The target is a bacterial MaoC-like domain-containing protein, possibly just one domain of it, and the binder is an antibody Fv.

Target sequence: MLILLILFQVNWNFRAPVRPGDTITGEVTVTQVRPDKPITDLDTRVVRGDGIVALQGSAVCYTMPLAR

Starting Fv: VH: EVQLVESGAEVKKPGASVKVSCKASGYTFTNYFMHWVRQAPGQRLEWMGWIFPGIGDTKYSQKFQDRVTITRDTSASTAYMELSSLRSEDTAIYYCARETFNQKKKPGKIYFDHLPYWGQGTLVTVSS VL: QSALTQPASVSGSPGQSITISCTGTSSDIGKYDSVSWFQQHPGKAPKLMLYDVSKRPSGVSSRFSGSKSGNTASLTISGLQAEDEADYYCSSPAESYNTVFGGGTKLTVL

Backbone model:
Amino acid sequence: MLILLILFQVNWNFRAPVRPGDTITGEVTVTQVRPDKPITDLDTRVVRGDGIVALQGSAVCYTMPLAR
Amino acid sequence: EVQLVESGAEVKKPGASVKVSCKASGYTFTNYFMHWVRQAPGQRLEWMGWIFPGIGDTKYSQKFQDRVTITRDTSASTAYMELSSLRSEDTAIYYCARETFNQKKKPGKIYFDHLPYWGQGTLVTVSS
Amino acid sequence: QSALTQPASVSGSPGQSITISCTGTSSDIGKYDSVSWFQQHPGKAPKLMLYDVSKRPSGVSSRFSGSKSGNTASLTISGLQAEDEADYYCSSPAESYNTVFGGGTKLTVL
């Protein structure tokens, strides 16, 4: 089963530029899955190939079934 | 300031439907769960269901799921509860109530939402 | 669907402490640390007095305290006052994103 995480709150700090041709790694870590509501909290970051963090922050998502 | 203002009292006959509105102000309507809870005269609070207005998803109490429909109009910041096939025992005050969320989050801690904000209640009377 | 079980009534004298119990199941109170308590005076909407078992919203007197053991939550009101006379309801999240309320307790101050 696929799920959709619909972002409805974000707190993102853009710490460095990303330019065409750069290699980046996106990292998402689940910090909380609420047991009482379909809500998931995430930590988020984007790291460039040179190790520089381009984006750091968090997101709050609504969890929906997408496909079977 | 969070405010929930419900529609006026209604008098209905058995078999009819009623639609109660809850106009929200003072916050981002689409980001918070809204509950409907009723209370017959002298009786306990009964949870009817919730809606998440940003998506329109609902959860209904098993008792009411065949007769209740909860909707919203995001452009009007208003939630609605419609109860069909009314009976005399549906005579009650119907409340909307908004969940809040914990603003101060700590890693590794599970946070739950609670119901600090309630509408003033809508009396629905079902009589023949 | 299922209600949490509360005593129908409790009473106490001014200055005393009283405790109201709220008993659920392993699918609600026993599963979540999220019991809420509401005070309701006649003709008024419920007012949140406690959440997450024992936390007080801003403006709620420290005379109101809460605890939980297993499937049973408790509200304790110390230093009982006349204005504490009201109906009291507990609530909890339940499995499958449900919410459940208790049957209510009428507190009389003698």
């Amino acid at each position: 089963m696929l799920i959709l995480l619909i972002l409805f709150q974000v707190n993102w700090n853009f710490r460095a530029p990303v330019r065409p041709g750069d290699t980046i790694t996106g990292e998402v870590t689940v910090t909380q899955v609420r047991p009482d509501k379909p809500i998931t909290d995430l930590d988020t970051r984007v790291v460039r190939g040179d190790g520089i963090v381009a984006l750091q922050g968090s997101a709050v998502c609504y969890t929906m079934p997408l496909a079977r | 300031e969070v405010q929930l203002v419900e529609s006026g009292a209604e008098v209905k006959k058995p078999g009819a439907s009623v639609k109660v509105s809850c106009k929200a102000s003072g916050y981002t309507f689409t980001n918070y769960f809204m509950h409907w809870v009723r209370q017959a005269p002298g009786q306990r609070l009964e949870w009817m269901g919730w809606i998440f207005p940003g998506i329109g998803d609902t959860k209904y109490s098993q008792k009411f799921q065949d007769r209740v429909t909860i909707t919203r109009d995001t452009s009007a910041s208003t939630a609605y509860m419609e109860l069909s096939s009314l009976r005399s025992e549906d005579t009650a005050i119907y409340y909307c109530a908004r969940e809040t969320f914990n603003q101060k989050k700590k890693p590794g801690k599970i946070y739950f939402d609670h119901l600090p904000y309630w509408g003033q209640g809508t009396l629905v009377t079902v009589s023949s | 669907q299922s209600a949490l079980t509360q005593p129908a009534s409790v009473s106490g004298s001014p200055g005393q402490s009283i405790t109201i119990s709220c008993t659920g199941t392993s699918s609600d109170i026993g599963k979540y640390d999220s019991v809420s308590w509401f005070q309701q005076h006649p003709g008024k909407a419920p007012k949140l007095m406690l959440y997450d078992v024992s936390k007080r919203p801003s403006g709620v007197s420290s005379r109101f305290s809460g605890s939980k053991s297993g499937n049973t939550a408790s509200l304790t009101i110390s230093g009982l006052q006349a204005e504490d006379e009201a109906d009291y309801y507990c609530s909890s999240p339940a499995e499958s994103y449900n919410t459940v309320f208790g049957g209510g307790t009428k507190l009389t101050v003698l």

The site combines a loop, R34-P35-D36-K37-P38, with the strand residues I6, F8, Q9, Q32, I39, Y62 and M64. Antibody residues are marked HC (heavy chain) or LC (light chain), numbered sequentially along each chain; unmarked residues belong to the target. Each mutant is compared with the parent, the best design so far. All structures and changes in binding here are computed, and none has been measured.

## HC H35D, HC W50Y and LC Y97V

Predicted binding by this mutant trails that of the parent. HC W50 covers K37 and P38, while the smaller tyrosine reaches only K37. In CDR-L3, LC Y97 spans D36, K37 and P38, but valine keeps only D36. HC H35 merely grazes K37, and aspartate finds no lasting partner. Thinner aromatic cover over the loop is a plausible cause of the loss.

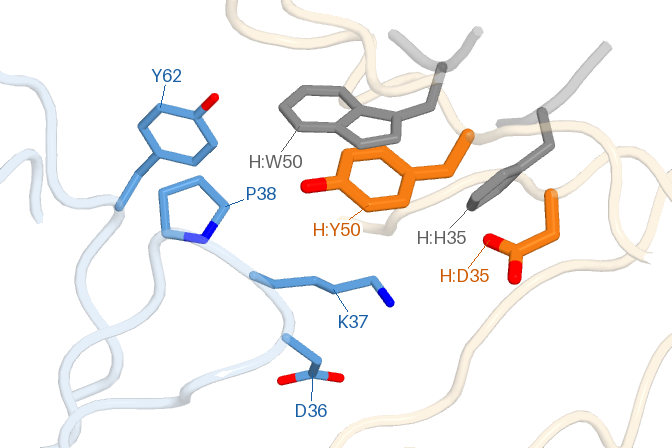
HC W50Y and HC H35D near D36, K37, P38 and Y62, with old side chains gray, new ones orange and target residues blue. In every panel, a dashed line is a polar contact in that particular model; the text follows the consensus of the predictions, so the two can differ.

## HC G54L, HC Y111T and HC F112Y

For this mutant, the interface is predicted to bind better. In CDR-H2, leucine reaches F8, which glycine did not. In CDR-H3, HC Y111 lies against Q32 and makes a backbone hydrogen bond to it; the compact, polar threonine hydrogen-bonds to Q32 and adds a backbone bond to R34. HC Y112 keeps the phenylalanine's place against P35 and D36. Any of these edits could contribute, and all three carry forward in the new parent.

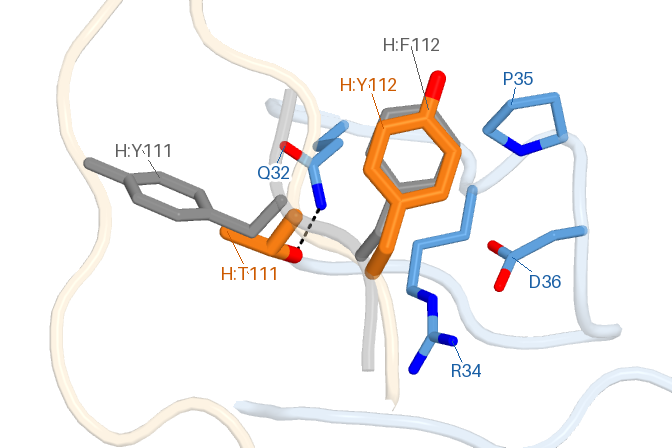
HC F112Y and HC Y111T beside target Q32, R34, P35 and D36.

## HC D113Y and LC P93Y

With these edits, predicted binding is diminished. HC D113 gives up its salt bridge with R34, and the tyrosine sits against D36 with a backbone hydrogen bond. LC Y93 keeps the proline's D36 contact and adds a hydrogen bond to the P35 backbone. Elsewhere, HC N31 leaves F8 and LC Y32 leaves D36, so fitting two new rings beside the loop may disturb the wider interface.

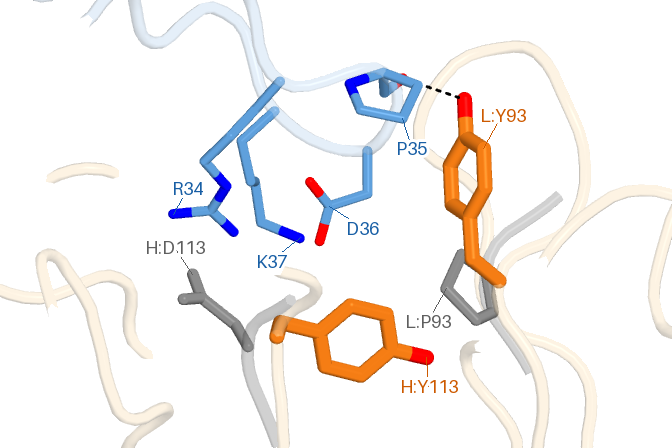
HC D113Y and LC P93Y along the target loop from R34 to K37.

## HC Y112Q and LC Y97N

My read on this pair: probably a large loss in predicted affinity. Both rings become amides that touch only D36. HC 112 loses P35, LC 97 loses K37 and P38, and HC F33 also slips off P38. Prolines stack well against aromatic faces, which small polar groups likely cannot replace.

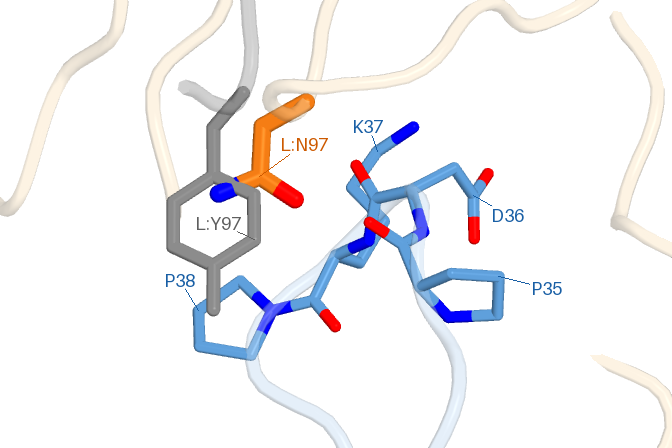
LC Y97N next to target P35, D36, K37 and P38.

## HC L54G and HC K109E

Modelled binding by this mutant resembles that of the parent. Returning HC 54 to glycine removes its F8 contact, while HC 109 only brushes Q32 with either charge. Unless the edits cancel, the leucine contributes little, which points toward the CDR-H3 edits as the source of the earlier gain. The parent stays.

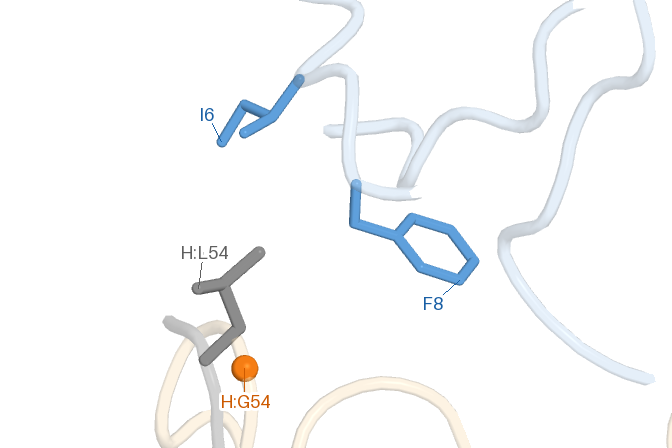
HC L54G near target I6 and F8.

## HC F101V and HC I110E

Here the interface is expected to bind no differently. HC F101 rests against F8, Q9 and V60, whereas valine makes no persistent contact. Glutamate at HC 110 meets P35 just as isoleucine does. The ring at HC 101 looks dispensable despite its contacts, but neither edit is adopted from this mutant.

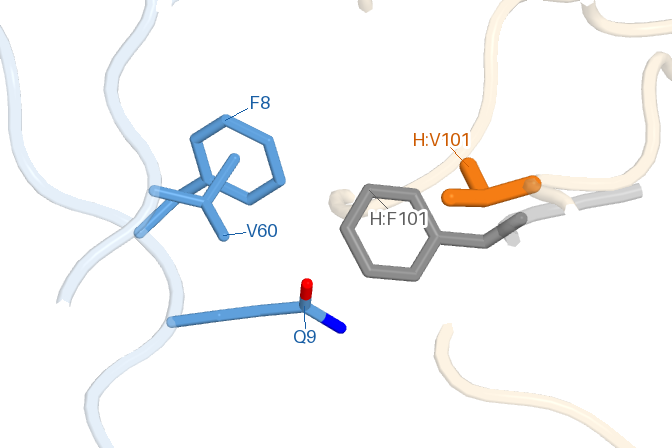
HC F101V with target F8, Q9 and V60.

## HC F33L, HC L54Y and LC Y97V

In this mutant, predicted binding is greatly diminished. No reliable bound structure emerges, so only the old contacts can guide us. HC F33 in CDR-H1 links K37 and P38 on the loop with I39 and Y62 on the strands, and LC Y97 covers the same loop. Shrinking both may undermine the core, though a bulkier residue beside F8 at HC 54 could also matter.

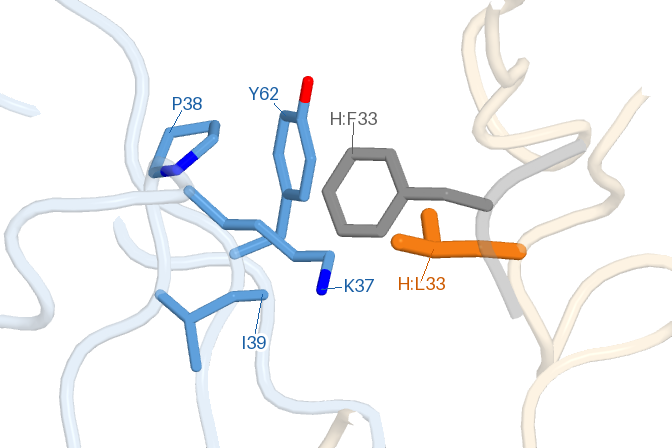
HC F33L with target K37, P38, I39 and Y62.

## HC F52M and LC Y97E

My read on these two: probably a loss in predicted affinity. Methionine keeps the contacts HC F52 makes with F8 and Y62, though without a ring. Glutamate at LC 97 lets go of the loop entirely, forming no salt bridge with K37, perhaps because the acidic D36 is next door. HC F33 again loses P38.

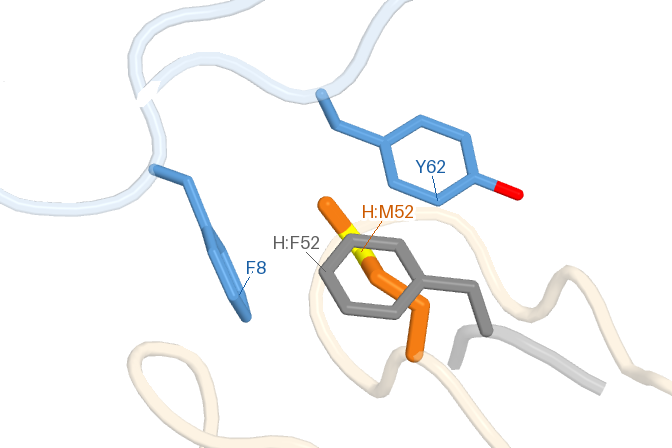
HC F52M beside target F8 and Y62.

## HC F101V and HC D113G

Predicted binding by this mutant surpasses that of the parent. Valine leaves F8, Q9 and V60 and only skims R34. Glycine trades the aspartate's R34 salt bridge for a backbone hydrogen bond to D36. HC E99 now lies against K37 and bridges both it and R34, despite sitting near the like charge of D36.

HC F101V was part of a neutral mutant earlier, so glycine is the likelier contributor, although it is never tested alone. Tyrosine at HC 113 also made a backbone bond to D36, so the advantage may lie in glycine's small size and flexibility. Both edits carry forward.

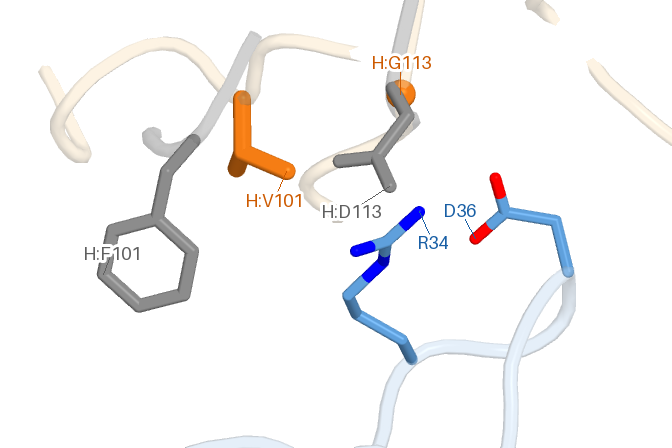
HC F101V and HC D113G near R34 and D36, with the old binder laid onto the new pose.

## HC N31L, HC F33E and HC F52Y

For this mutant, the interface is predicted to bind far worse. Leucine at HC 31 shifts from F8 to Q9, and HC Y52 adds I39 to the existing F8 and Y62 contacts. HC E33 gains a salt bridge with K37 but abandons P38, I39 and Y62. A charge pair seems a poor exchange for a ring on this largely nonpolar patch.

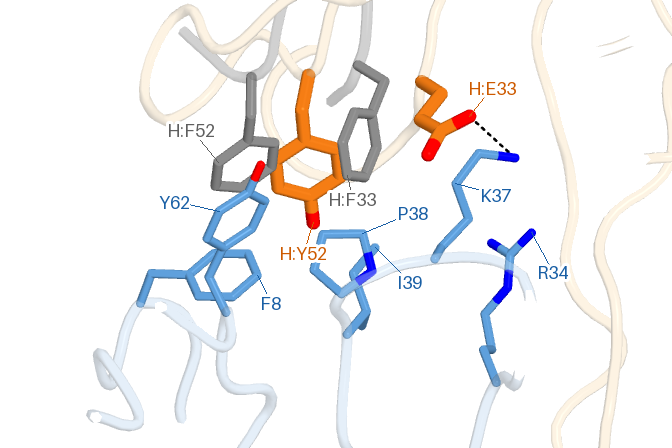
HC F33E and HC F52Y among target F8, R34, K37, P38, I39 and Y62.

## HC N31S, HC F33I and HC E99K

With these three, modelled binding is sharply diminished. The complex cannot be placed with confidence, leaving the new contacts unknown. In the parent, HC N31 touches F8, HC F33 joins loop to strands, and HC E99 pairs with R34 and K37. Lysine would be expected to repel those basic residues, and isoleucine lacks the ring's broad face.

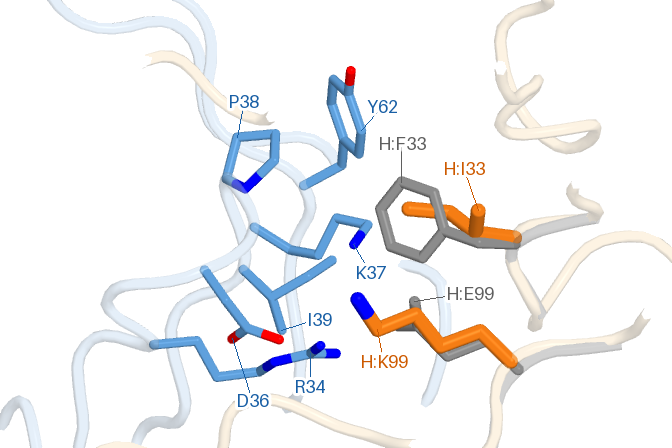
HC F33I and HC E99K laid onto the parent's pose, with target R34, D36, K37, P38, I39 and Y62.

## HC F52M, HC V101F and HC K104L

My read here: probably a drop in predicted affinity. Methionine again retains F8 and Y62, the restored HC F101 reaches Q9, R34 and V60, and HC 104 stays off the target either way. The contacts do not readily explain the loss. As in the other HC F52M mutant, HC N31 moves from F8 to Q9, hinting that the ring at HC 52 helps position its neighbors.

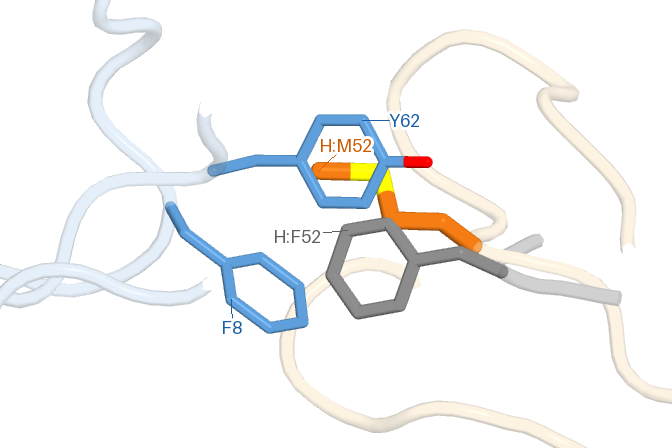
HC F52M against target F8 and Y62.

## HC F52I, HC D57Y and HC V101R

Computed binding by this mutant falls far behind that of the parent. Isoleucine keeps Y62 but loses F8. HC D57 hydrogen-bonds to Y62, whereas tyrosine turns to M64. Arginine at HC 101 gains a salt bridge with D41 but sits near the similarly charged R34, and HC G113 loses its bond to D36. Both a looser hold on the strands and repulsion at the loop may contribute.

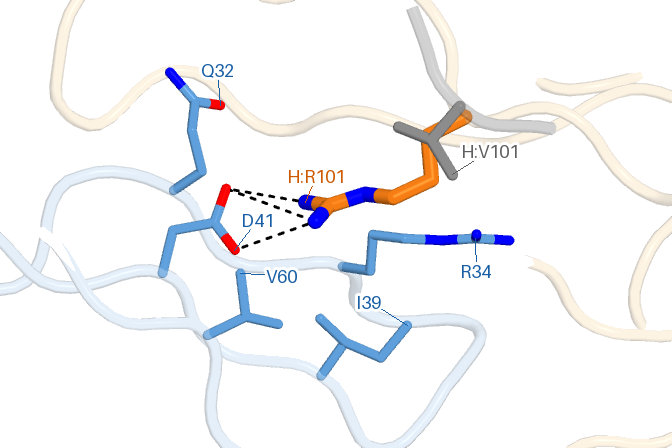
HC V101R among target Q32, R34, I39, D41 and V60.

## HC E99L and HC K109R

For this pair, the interface is expected to bind much worse. Leucine still touches K37 but cannot form the salt bridges with R34 and K37, and the binding pose shifts. HC 109 keeps its charge and its glancing contact with Q32, so the missing acid at HC 99 is the likely cause.

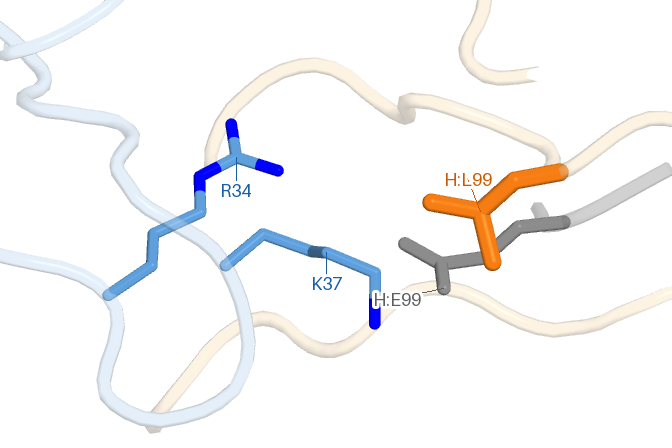
HC E99L beside target R34 and K37.

## LC S34G and LC E95D

In this mutant, predicted binding is preserved. Neither position holds a contact with the target before or after, which fits the neutral result. The parent stays.

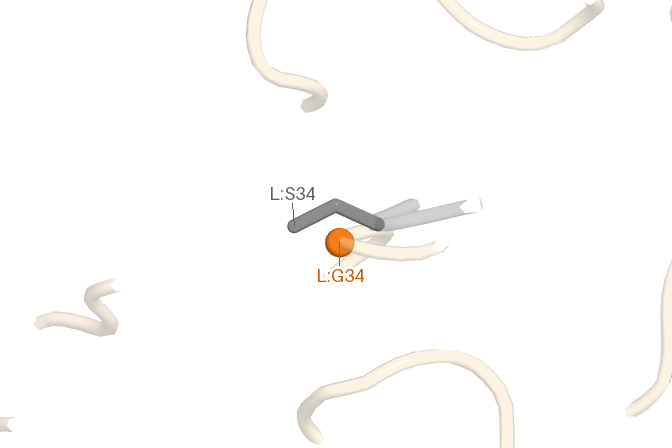
LC S34G, with no target residue close enough to draw.

## What this target wants

The best design carries HC G54L, F101V, Y111T, F112Y and D113G. It is predicted to bind far better than the start, with moderate confidence in the modelled interface.

Final Fv: VH: EVQLVESGAEVKKPGASVKVSCKASGYTFTNYFMHWVRQAPGQRLEWMGWIFPLIGDTKYSQKFQDRVTITRDTSASTAYMELSSLRSEDTAIYYCARETVNQKKKPGKITYGHLPYWGQGTLVTVSS VL: QSALTQPASVSGSPGQSITISCTGTSSDIGKYDSVSWFQQHPGKAPKLMLYDVSKRPSGVSSRFSGSKSGNTASLTISGLQAEDEADYYCSSPAESYNTVFGGGTKLTVL

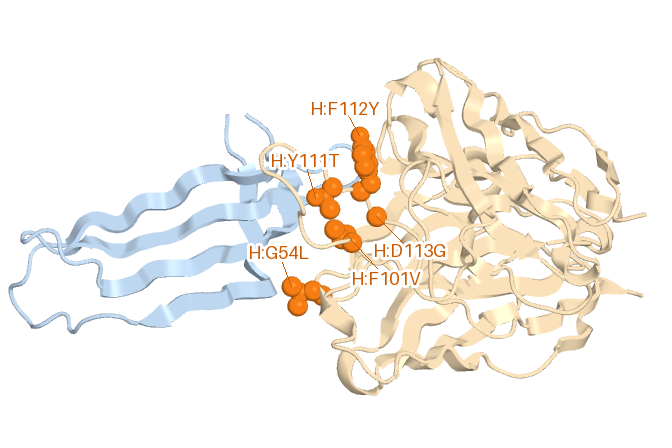
The final complex, with the target pale blue, the binder pale orange and side chains that differ from the start as orange spheres.

The predictions favor aromatic cover over the loop and neighboring strands: HC F33 across K37, P38, I39 and Y62, HC W50 and LC Y97 over K37 and P38, HC Y112 against P35, and HC F52 against F8 and Y62. They also favor an acid at HC 99 facing R34 and K37, and HC D57 bonded to Y62. Since edits came in groups, these preferences are inferences.

In CDR-H3, the favored combination has a small polar HC T111 bonding to Q32 and a flexible HC G113 meeting D36 through the backbone. HC 54, 109 and 110 appear more tolerant, and HC 101 needs no ring. The models argue against shrinking the core aromatics or swapping them for polar residues, adding bulk at HC 113 and LC 93 together, and placing positive charge near R34 and K37.